# Minibinder design against an AtuA-like ferredoxin-fold protein

The target is an AtuA-like ferredoxin-fold domain-containing protein from Adineta steineri.

Target sequence: MNFRQLAKGHKFGPTIKVPVDTVILGRSGDKGGNVNLGLFVHEADEYEWFRSYFTRERLQQLIGDDWKKSYFIERVEMPHIYAIHYVVYGILGRGVSSSIILDNLGKGFADYIRSKYIDIPEKFVRRYDGKTYDN

Starting binder sequence: EDEDIRIIKILIFKDPFDGPTSLFDFLIYILNFVDGILEIEGGLSERIRKLFLKVLNDLKEYIKDNFDEEEAEIFSKKIERIIKKHFGDEE

Predicted complex (target, then binder):
């Protein structure tokens, strides 16, 4: 562990590995080969962490082994409403895929992403007192 | 405030990502939606109207930084028309 990694941890404080849906809300929609994904948080300080953490690269990492090189992500931020919108191109029903579940997850893509485990600052998790990840 | 922001998120994202979608299609949807909801007489508080203006400016800034010049001009003109229509020469 190096000093710069410890310093980064101090920007938002210590983290805990919990599901995305512990703090982040989401909606998704689909038809054809693409998914629209809207992710949102409740508070301005959560948004500052969220926008720095939830990059295109992070979303690709969460998709993991279901990701293919032909897919790509576009992203737009709407800071005044604490929201980020993504479009994931090619991920639904297009060509050869090793993940039949992902091909059928159009409307459920938000729930698919929100079930993934990530490192969320404990101060934001405690704000919601475990209600989300206990259910 | 947070309640106003929650209302706007519900309105923008309550429906419908159905259909062939791209960021271009999402932007068209959002701009048409905002244009339509701002036309509702007596439907929105001034605080919520101003928050929609901030969202329009968020989108204009994003488009300027991330789209090619021709697409950026198309969207920017549409956004500025919506702003002028509903907010006039507000500073």
């Amino acid at each position: 562990m190096n000093f710069r990694q410890l310093a980064k941890g101090h920007k938002f404080g210590p983290t805990i590995k919990v599901p995305v849906d512990t703090v982040i809300l989401g909606r998704s929609g689909d038809k054809g080969g693409n998914v629209n994904l809207g992710l949102f948080v409740h508070e301005a300080d959560e948004y500052e962490w969220f926008r720095s953490y939830f990059t295109r690269e992070r979303l690709q990492q969460l998709i993991g082994d279901d990701w293919k090189k032909s897919y790509f992500i576009e992203r737009v931020e709407m800071p005044h409403i604490y929201a980020i919108h993504y479009v994931v191109y090619g991920i639904l029903g297009r060509g050869v895929s090793s993940s039949i579940i992902l091909d059928n997850l159009g409307k459920g893509f938000a729930d698919y992403i929100r079930s993934k485990y990530i490192d969320i600052p404990e101060k934001f998790v405690r704000r919601y007192d475990g209600k989300t990840y206990d259910n | 405030e947070d309640e106003d922001i929650r209302i706007i998120k519900i309105l923008i994202f309550k429906d419908p990502f159905d259909g062939p979608t791209s960021l271009f299609d999402f932007l068209i949807y959002i701009l048409n939606f905002v244009d339509g909801i701002l036309e509702i007489e007596g439907g929105l508080s001034e605080r919520i109207r101003k928050l929609f203006l901030k969202v329009l400016n968020d989108l204009k800034e994003y488009i300027k930084d991330n789209f090619d010049e021709e697409e950026a001009e198309i969207f920017s003109k549409k956004i500025e028309r919506i702003i002028k229509k509903h907010f006039g020469d507000e500073e």

Every structure and binding outcome here comes from computation, not from experiment.

## The helical faces and the connecting loop

The first mutant has threonine in place of Ile5 and asparagine in place of Gly19, both in the binder's first helix. Ile5 rests against target Ile81 and Tyr82, while Gly19 only grazes target Lys31. Built from the starting sequence, our initial working design, it is predicted to be much the weaker binder. No reliable pose emerges. Threonine may cover the nonpolar patch poorly, though either edit could be responsible.

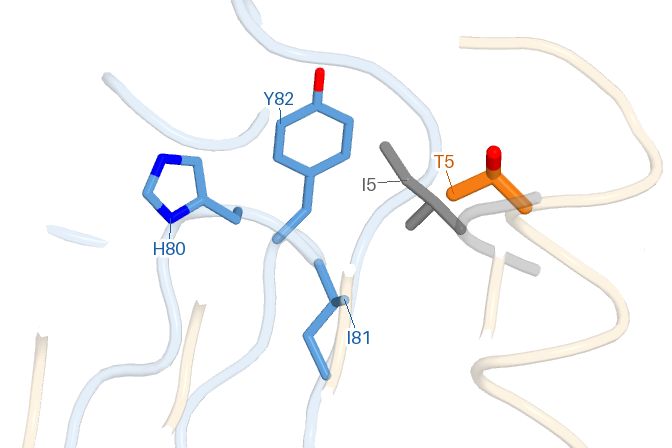
Threonine in place of Ile5 near target His80, Ile81 and Tyr82, with the old side chain gray, the new one orange and target residues blue. Here and below, any dashes link polar atoms that lie close in one sampled model; some don't hold up in repeat predictions, and the text doesn't count them.

The next mutant combines glutamine in place of Phe13, asparagine in place of Gly19 and histidine in place of Tyr62. Phe13 lies against target Gly38, Phe40 and Ala83, and Gly19 brushes Lys31. Tyr62, in the third helix, contacts target Arg75 and Val76 and hydrogen-bonds to the Arg75 backbone. Relative to the working design, predicted binding deteriorates sharply. The pose is uncertain, and lost nonpolar surface is one plausible cause.

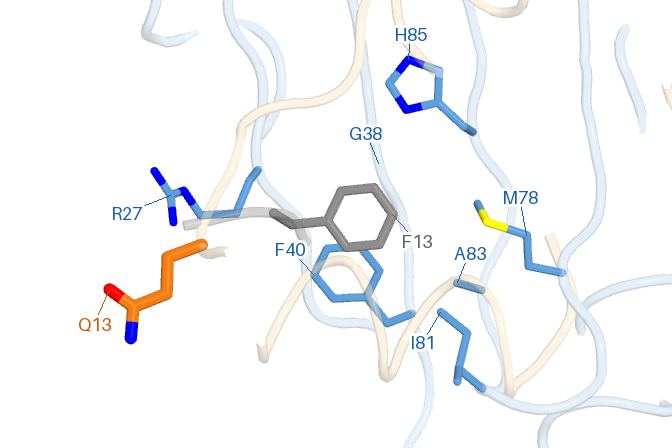
Glutamine in place of Phe13, overlaid on the earlier pose near target Gly38, Phe40 and Ala83.

Tyrosine in place of Phe26 comes with threonine in place of Val55. Phe26, in the second helix, meets target Met78 and His85; Val55, in the third, meets Ile81. With these edits, the binder is expected to fall far short of the working design. It has no dependable placement. Both edits introduce hydroxyls, which can be costly to bury without partners.

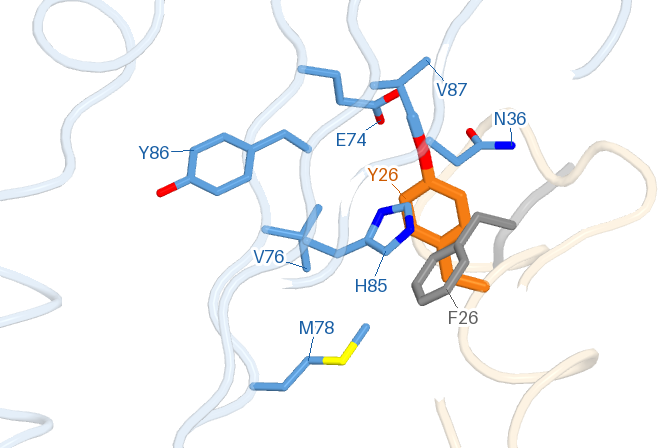
Tyrosine in place of Phe26 near target Val76, Met78 and His85.

Another mutant has proline in place of Phe17 and arginine in place of Lys54. Phe17 covers target Ser28, Gly29, Asn36 and His85, and Lys54 leans on His80. The pair is predicted to leave the binder less able to bind. The model cannot settle on a pose. Proline may disturb the first helix as well as removing a broad ring.

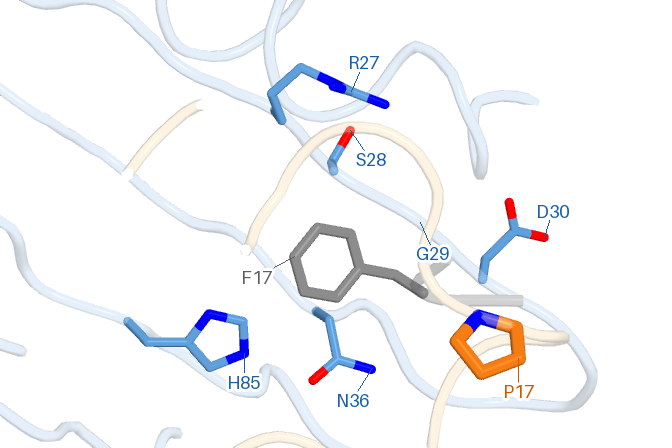
Proline in place of Phe17, overlaid on the earlier pose near target Ser28, Gly29, Asn36 and His85.

Histidine in place of Asp2 changes a residue in the binder's opening loop that sits near the like charge of target Glu43. Carrying it, the binder forms a predicted interaction that roughly matches the working design's. His2 hydrogen-bonds to Glu43, but this peripheral site seems to matter little, and the edit is not kept.

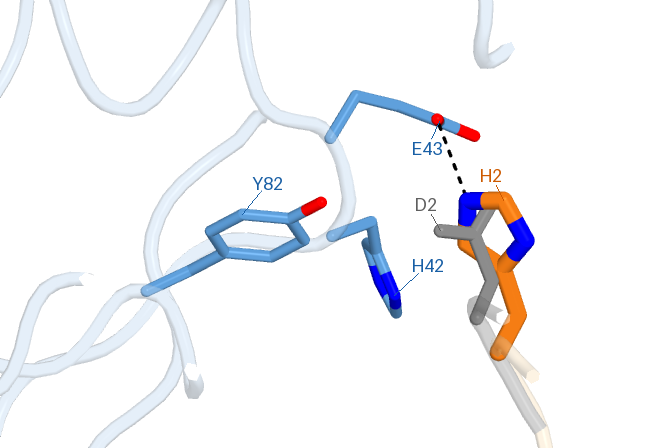
Histidine in place of Asp2 near target His42, Glu43 and Tyr82.

Methionine in place of Ile5, leucine in place of Phe13 and leucine in place of Pro20 come together. Ile5 touches target Ile81 and Tyr82, Phe13 touches Gly38, Phe40 and Ala83, and the loop residue Pro20 skims Lys31. Predicted binding goes down. The pose is unresolved; since the replacements are all nonpolar, shape may matter as well as hydrophobicity.

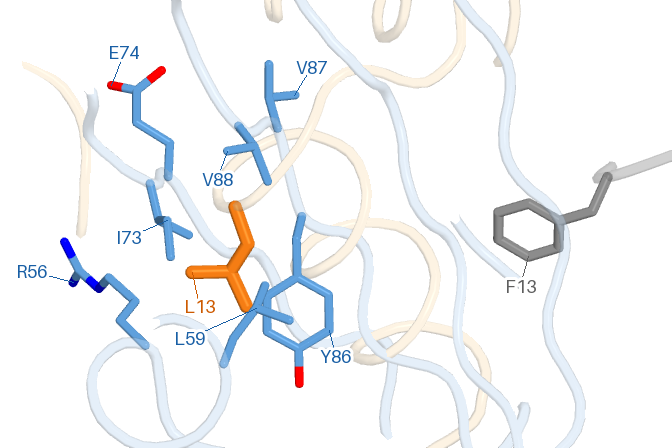
Leucine in place of Phe13, overlaid on the earlier pose with target Ile73, Glu74 and Val87 among the residues drawn.

The following mutant has glycine in place of Ser22 and valine in place of Asp58. Ser22, in the loop, contacts target Tyr89. Asp58, in the third helix, nestles against target Met78, Pro79 and His80, hydrogen-bonding to the backbone and side chain of His80. Against the working design, this is predicted to be a far weaker binder. No trustworthy pose appears. Valine's side chain cannot form those bonds, and glycine may loosen the loop.

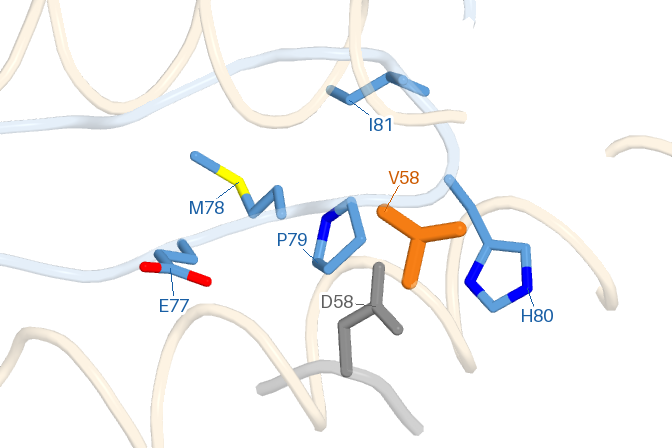
Valine in place of Asp58, overlaid on the earlier pose near target Met78, Pro79 and His80.

Leucine in place of Ile5 and of Phe13 accompanies methionine in place of Phe26. The originals cover, respectively, target Ile81 and Tyr82; Gly38, Phe40 and Ala83; and Met78 and His85. Computed binding deteriorates greatly. The placement is doubtful, perhaps because aliphatic chains reproduce flat aromatic surfaces poorly.

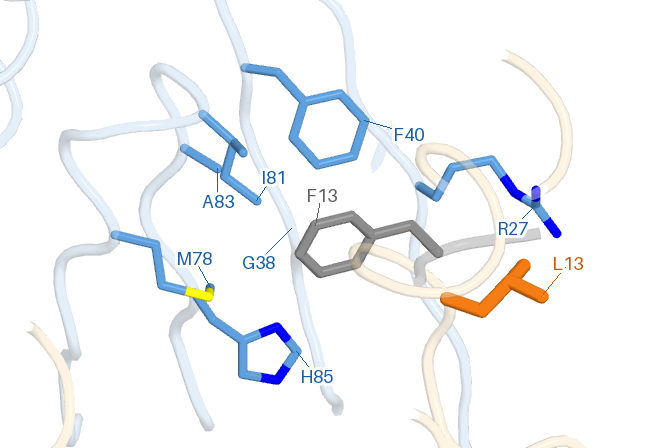
Leucine in place of Phe13, overlaid on the earlier pose near target Gly38, Phe40 and Met78.

Isoleucine in place of Phe13 is paired with glutamate in place of Ser22, altering the binder's contacts with the target's Phe40 patch and Tyr89. With both in place, the binder is predicted to underperform the working design by a wide margin. It finds no clear pose. The missing ring may again matter, although the added charge could too.

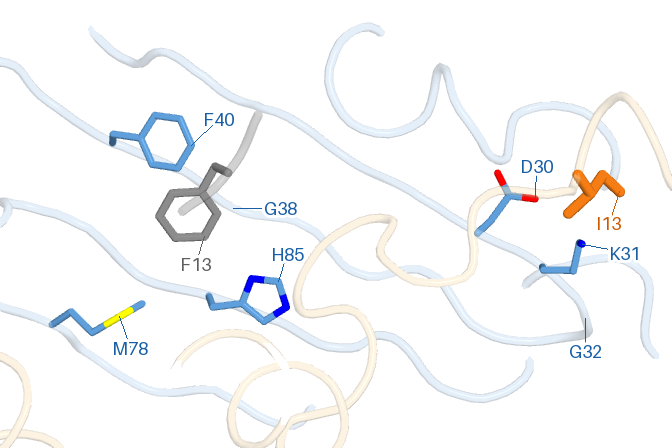
Isoleucine in place of Phe13, overlaid on the earlier pose near target Gly38, Phe40 and His85.

A loop mutant has glutamine in place of both Pro20 and Thr21. Pro20 hardly reaches target Lys31, whereas Thr21 lies against Asn36, hydrogen-bonds to it, and bonds through its own backbone to target Asn34. The edits are expected to leave the binder much less able to bind. With no firm pose, one can only suspect that longer side chains upset this close polar fit.

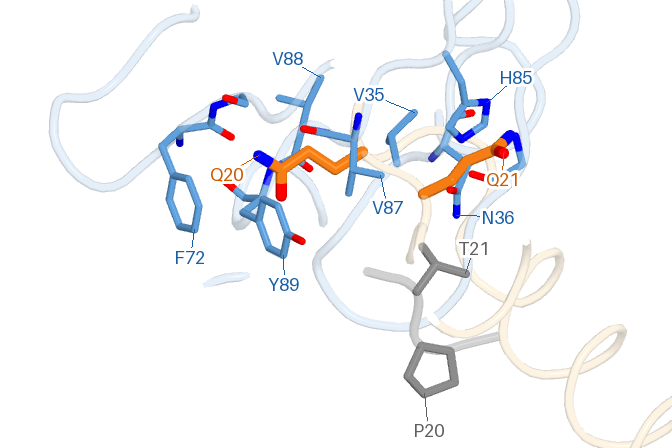
Glutamine in place of Pro20 and Thr21, overlaid on the earlier pose near target Gly29, Asn36 and Tyr89.

## The first helix and the target's sheet

Arginine in place of Lys9 changes a first-helix residue that lies along target Phe40 and Ile81 and hydrogen-bonds to the Val41 backbone. Carrying it, the binder forms a predicted interaction far stronger than the working design's. Arg9 retains the Phe40 contact and Val41 bond, though not the Ile81 contact in this model. Its flat guanidinium may suit the aromatic and backbone surroundings, but the contacts do not explain so large a gain. This mutant becomes the working design.

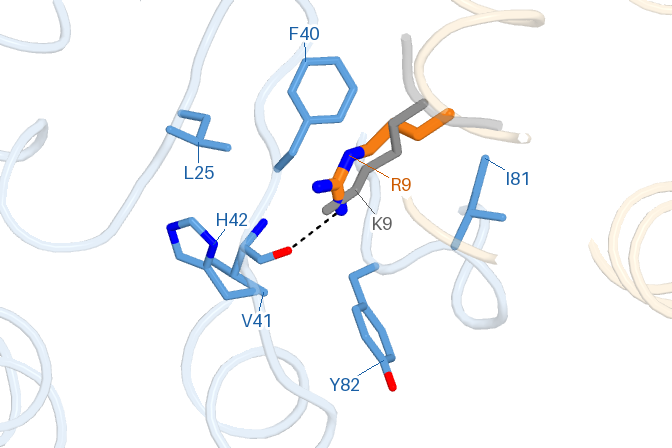
Arginine in place of Lys9 near target Phe40, Val41 and Ile81.

Next come tyrosine in place of Phe13, isoleucine in place of Phe17 and isoleucine in place of Leu59. Phe13 now touches target Phe40, Met78 and Ala83, with its backbone bonded to Arg27. Phe17 covers target Ser28, Gly29 and Asn36, and Leu59, in the third helix, meets Met78. Predicted binding goes up.

Tyr13 contacts target Arg27, Gly38, Phe40 and His85 and hydrogen-bonds to His85. Ile17 touches Asn36 and bonds to it through its backbone. Ile59 makes no persistent contact, and binder Tyr62 loses touch with target Glu77. Keeping a ring while adding a hydrogen bond plausibly helps, but no edit is isolated. All three enter the working design.

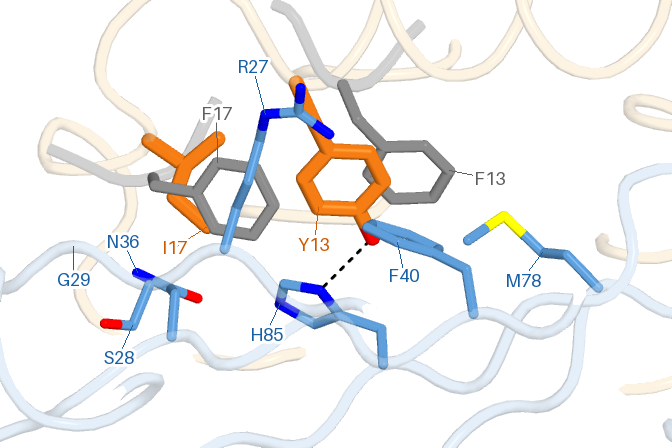
Tyrosine in place of Phe13 and isoleucine in place of Phe17 near target Arg27, Asn36, Phe40 and His85.

Glutamate in place of Ile8 comes with glutamine in place of Arg9. Both original residues touch target Ile81; Arg9 also meets Phe40 and bonds to the backbones of Val41 and Ile81. Built from the working design, the mutant is predicted to be much the weaker binder. Its pose is unreliable. A carboxylate probably suits Ile81 poorly, and glutamine lacks arginine's reach and charge.

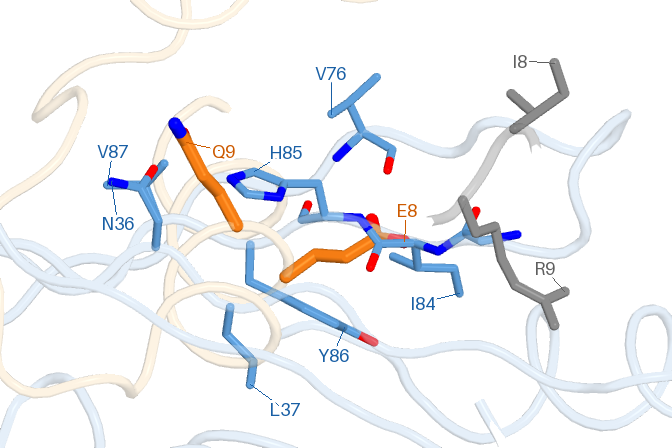
Glutamate in place of Ile8 and glutamine in place of Arg9, overlaid on the earlier pose with target Ala83, Ile84 and His85 among the residues drawn.

## The second and third helices and the binder's tail

Glycine in place of Ser22 returns, with leucine in place of Phe26. Ser22 touches target Tyr89, and Phe26 touches Met78 and His85. Relative to the working design, predicted binding deteriorates steeply. No convincing pose results, and the smaller side chains may leave gaps against the sheet.

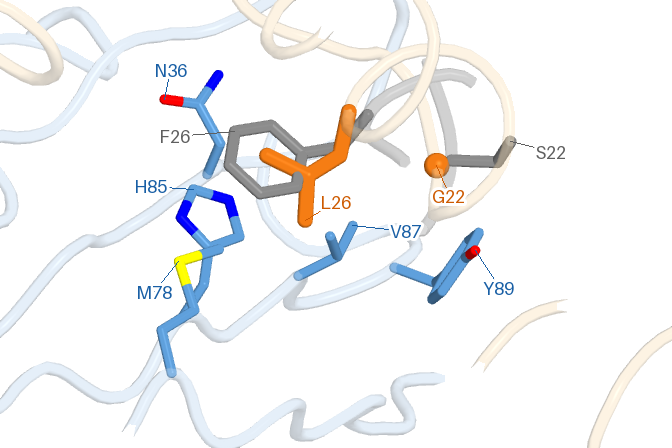
Leucine in place of Phe26 and glycine in place of Ser22 near target Met78, His85 and Tyr89.

Asparagine in place of Asp58 alters the residue lodged against target Met78, Pro79 and His80 and hydrogen-bonded to His80. With this edit alone, the binder is predicted to do far worse than the working design. Asn58 bonds to the target's Glu77 backbone instead, and binder Tyr13, Val55 and Tyr62 lose contact with target Arg27, Ile81 and Arg75, respectively. Because the side chains are similar in size, the carboxylate itself appears to anchor the helix, consistent with the earlier valine mutant.

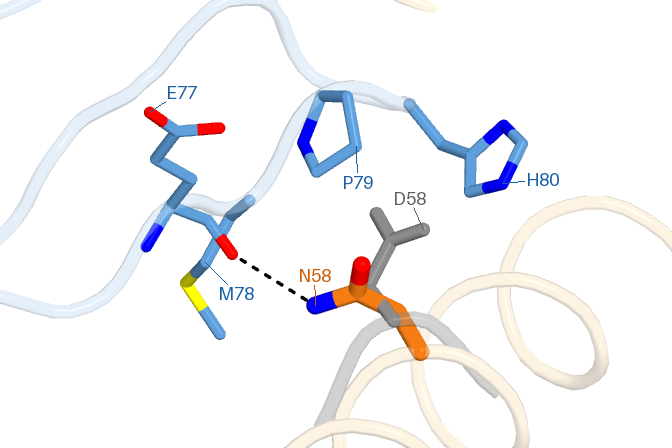
Asparagine in place of Asp58 near target Glu77, Met78, Pro79 and His80.

Leucine in place of Glu91 changes the binder's last residue, which has no lasting contact with the target. The mutant is expected to be about as able to bind as the working design. Leu91 also stays clear, which probably explains the indifference, and it is not retained.

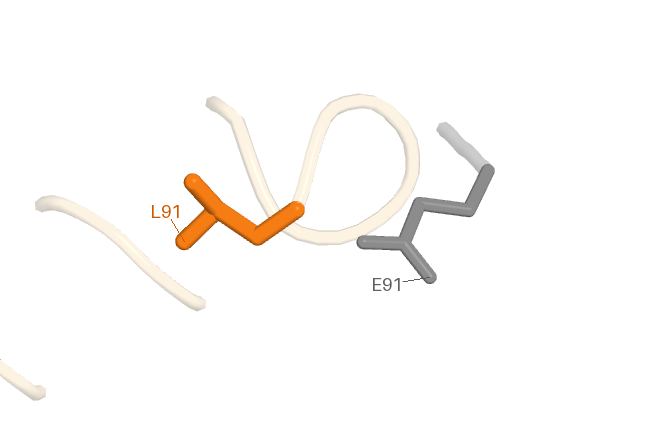
Leucine in place of Glu91, with the old binder overlaid on the new pose and no target residue near enough to draw.

Threonine in place of Leu51 changes a third-helix residue now resting on target His80. Carrying it, the binder forms a predicted interaction much weaker than the working design's. Thr51 holds no contact, the pose moves, and binder Tyr62 separates from target Arg75. Leucine's bulk and helical preference may help position this helix.

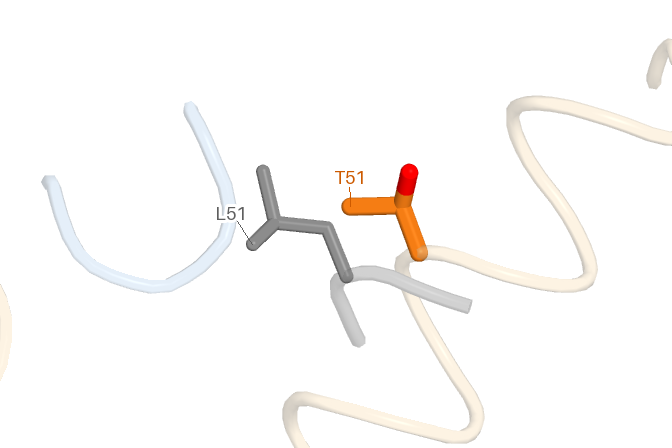
Threonine in place of Leu51, with the old binder overlaid on the new pose and no target residue near enough to draw.

## The connecting loop and its flanking helices

Lysine in place of Gly19 accompanies threonine in place of Pro20. Gly19 grazes target Lys31, and the Pro20 backbone now hydrogen-bonds to Asn36. Predicted binding goes up. Lys19 still only brushes Lys31, while Thr20 keeps the backbone bond and adds a side-chain bond to Asn36.

Binder Ile17 gains contact with target Arg27 and Gly29, and Ile59 with Met78. Meanwhile Arg9 loses its Val41 bond, Tyr13 its packing against Arg27, and Phe26 its Met78 contact. The threonine hydroxyl is a plausible contributor, though the edits cannot be separated. Both join the working design.

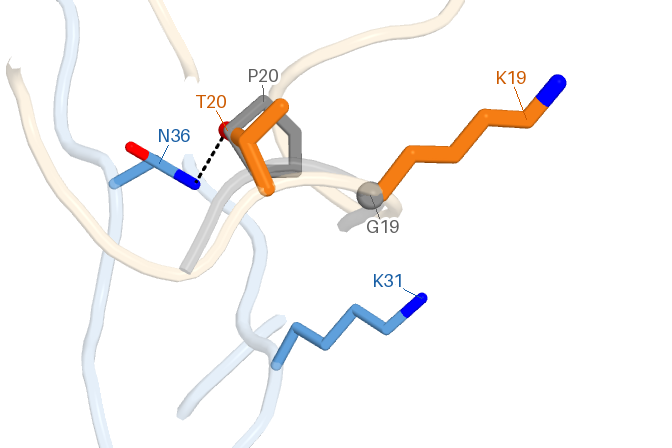
Threonine in place of Pro20 and lysine in place of Gly19 near target Lys31 and Asn36.

Asparagine in place of Arg9, glutamine in place of Leu27 and methionine in place of Lys54 form another mutant. Arg9 lies against target Phe40 and Ile81 and bonds to the Ile81 backbone. Leu27, in the second helix, skims target Val76, and Lys54 touches His80. Against the working design, the mutant is predicted to be a far weaker binder. Its pose is undetermined. Shortening position 9 is a likely cost, though the other edits may contribute.

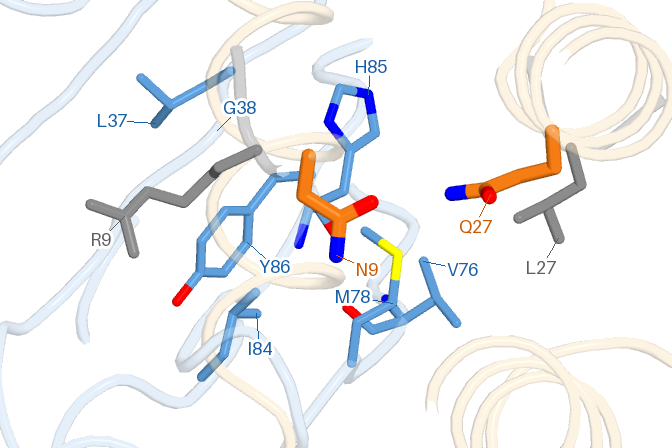
Asparagine in place of Arg9 and glutamine in place of Leu27, overlaid on the earlier pose near target Val76, Met78 and His85.

## The whole interface

The best design overall carries Arg9, Tyr13, Ile17, Lys19, Thr20 and Ile59. It is predicted to bind far better than the starting binder, with a confidently modelled interface.

Final binder sequence: EDEDIRIIRILIYKDPIDKTTSLFDFLIYILNFVDGILEIEGGLSERIRKLFLKVLNDIKEYIKDNFDEEEAEIFSKKIERIIKKHFGDEE

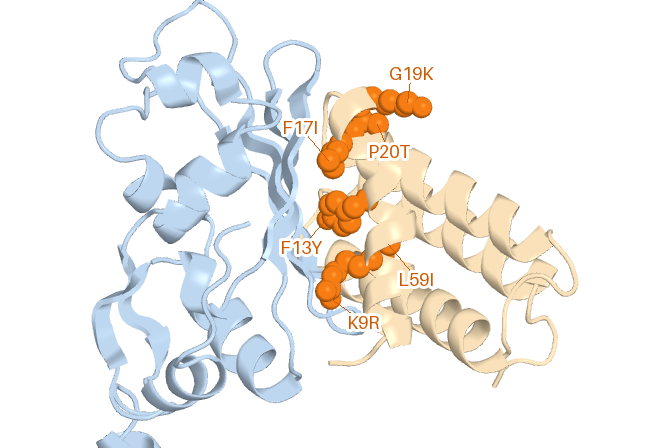
The final complex, with the target pale blue, the binder pale orange and side chains that differ from the start as orange spheres.

The predictions favor a binder that grips the target's Pro79–Tyr82 loop from both its first and third helices. The clearest evidence, from single edits, supports arginine at binder position 9 beside target Phe40 and Ile81, aspartate at 58 bonded to His80, and leucine at 51, although its direct contact varies between models. Binder Ile5, Ile8 and Val55 supply nonpolar cover for target Ile81.

Across the sheet, evidence from combined edits favors aromatic residues at binder positions 13 and 26, with Tyr13 bonding to target His85. Binder Ile17, Thr20 and Thr21 fit the region around target Asn34 and Asn36, where backbone and short hydroxyl side chains offer hydrogen bonds. Binder Leu23 and Tyr62, never tested alone, cover target Val76.

The predictions argue against neutralizing Asp58 or putting threonine at 51 and, less directly, against shortening Arg9, removing the rings at 13 and 26, or placing polar side chains against target Ile81. The edits tried at the binder's two ends offer no predicted gain.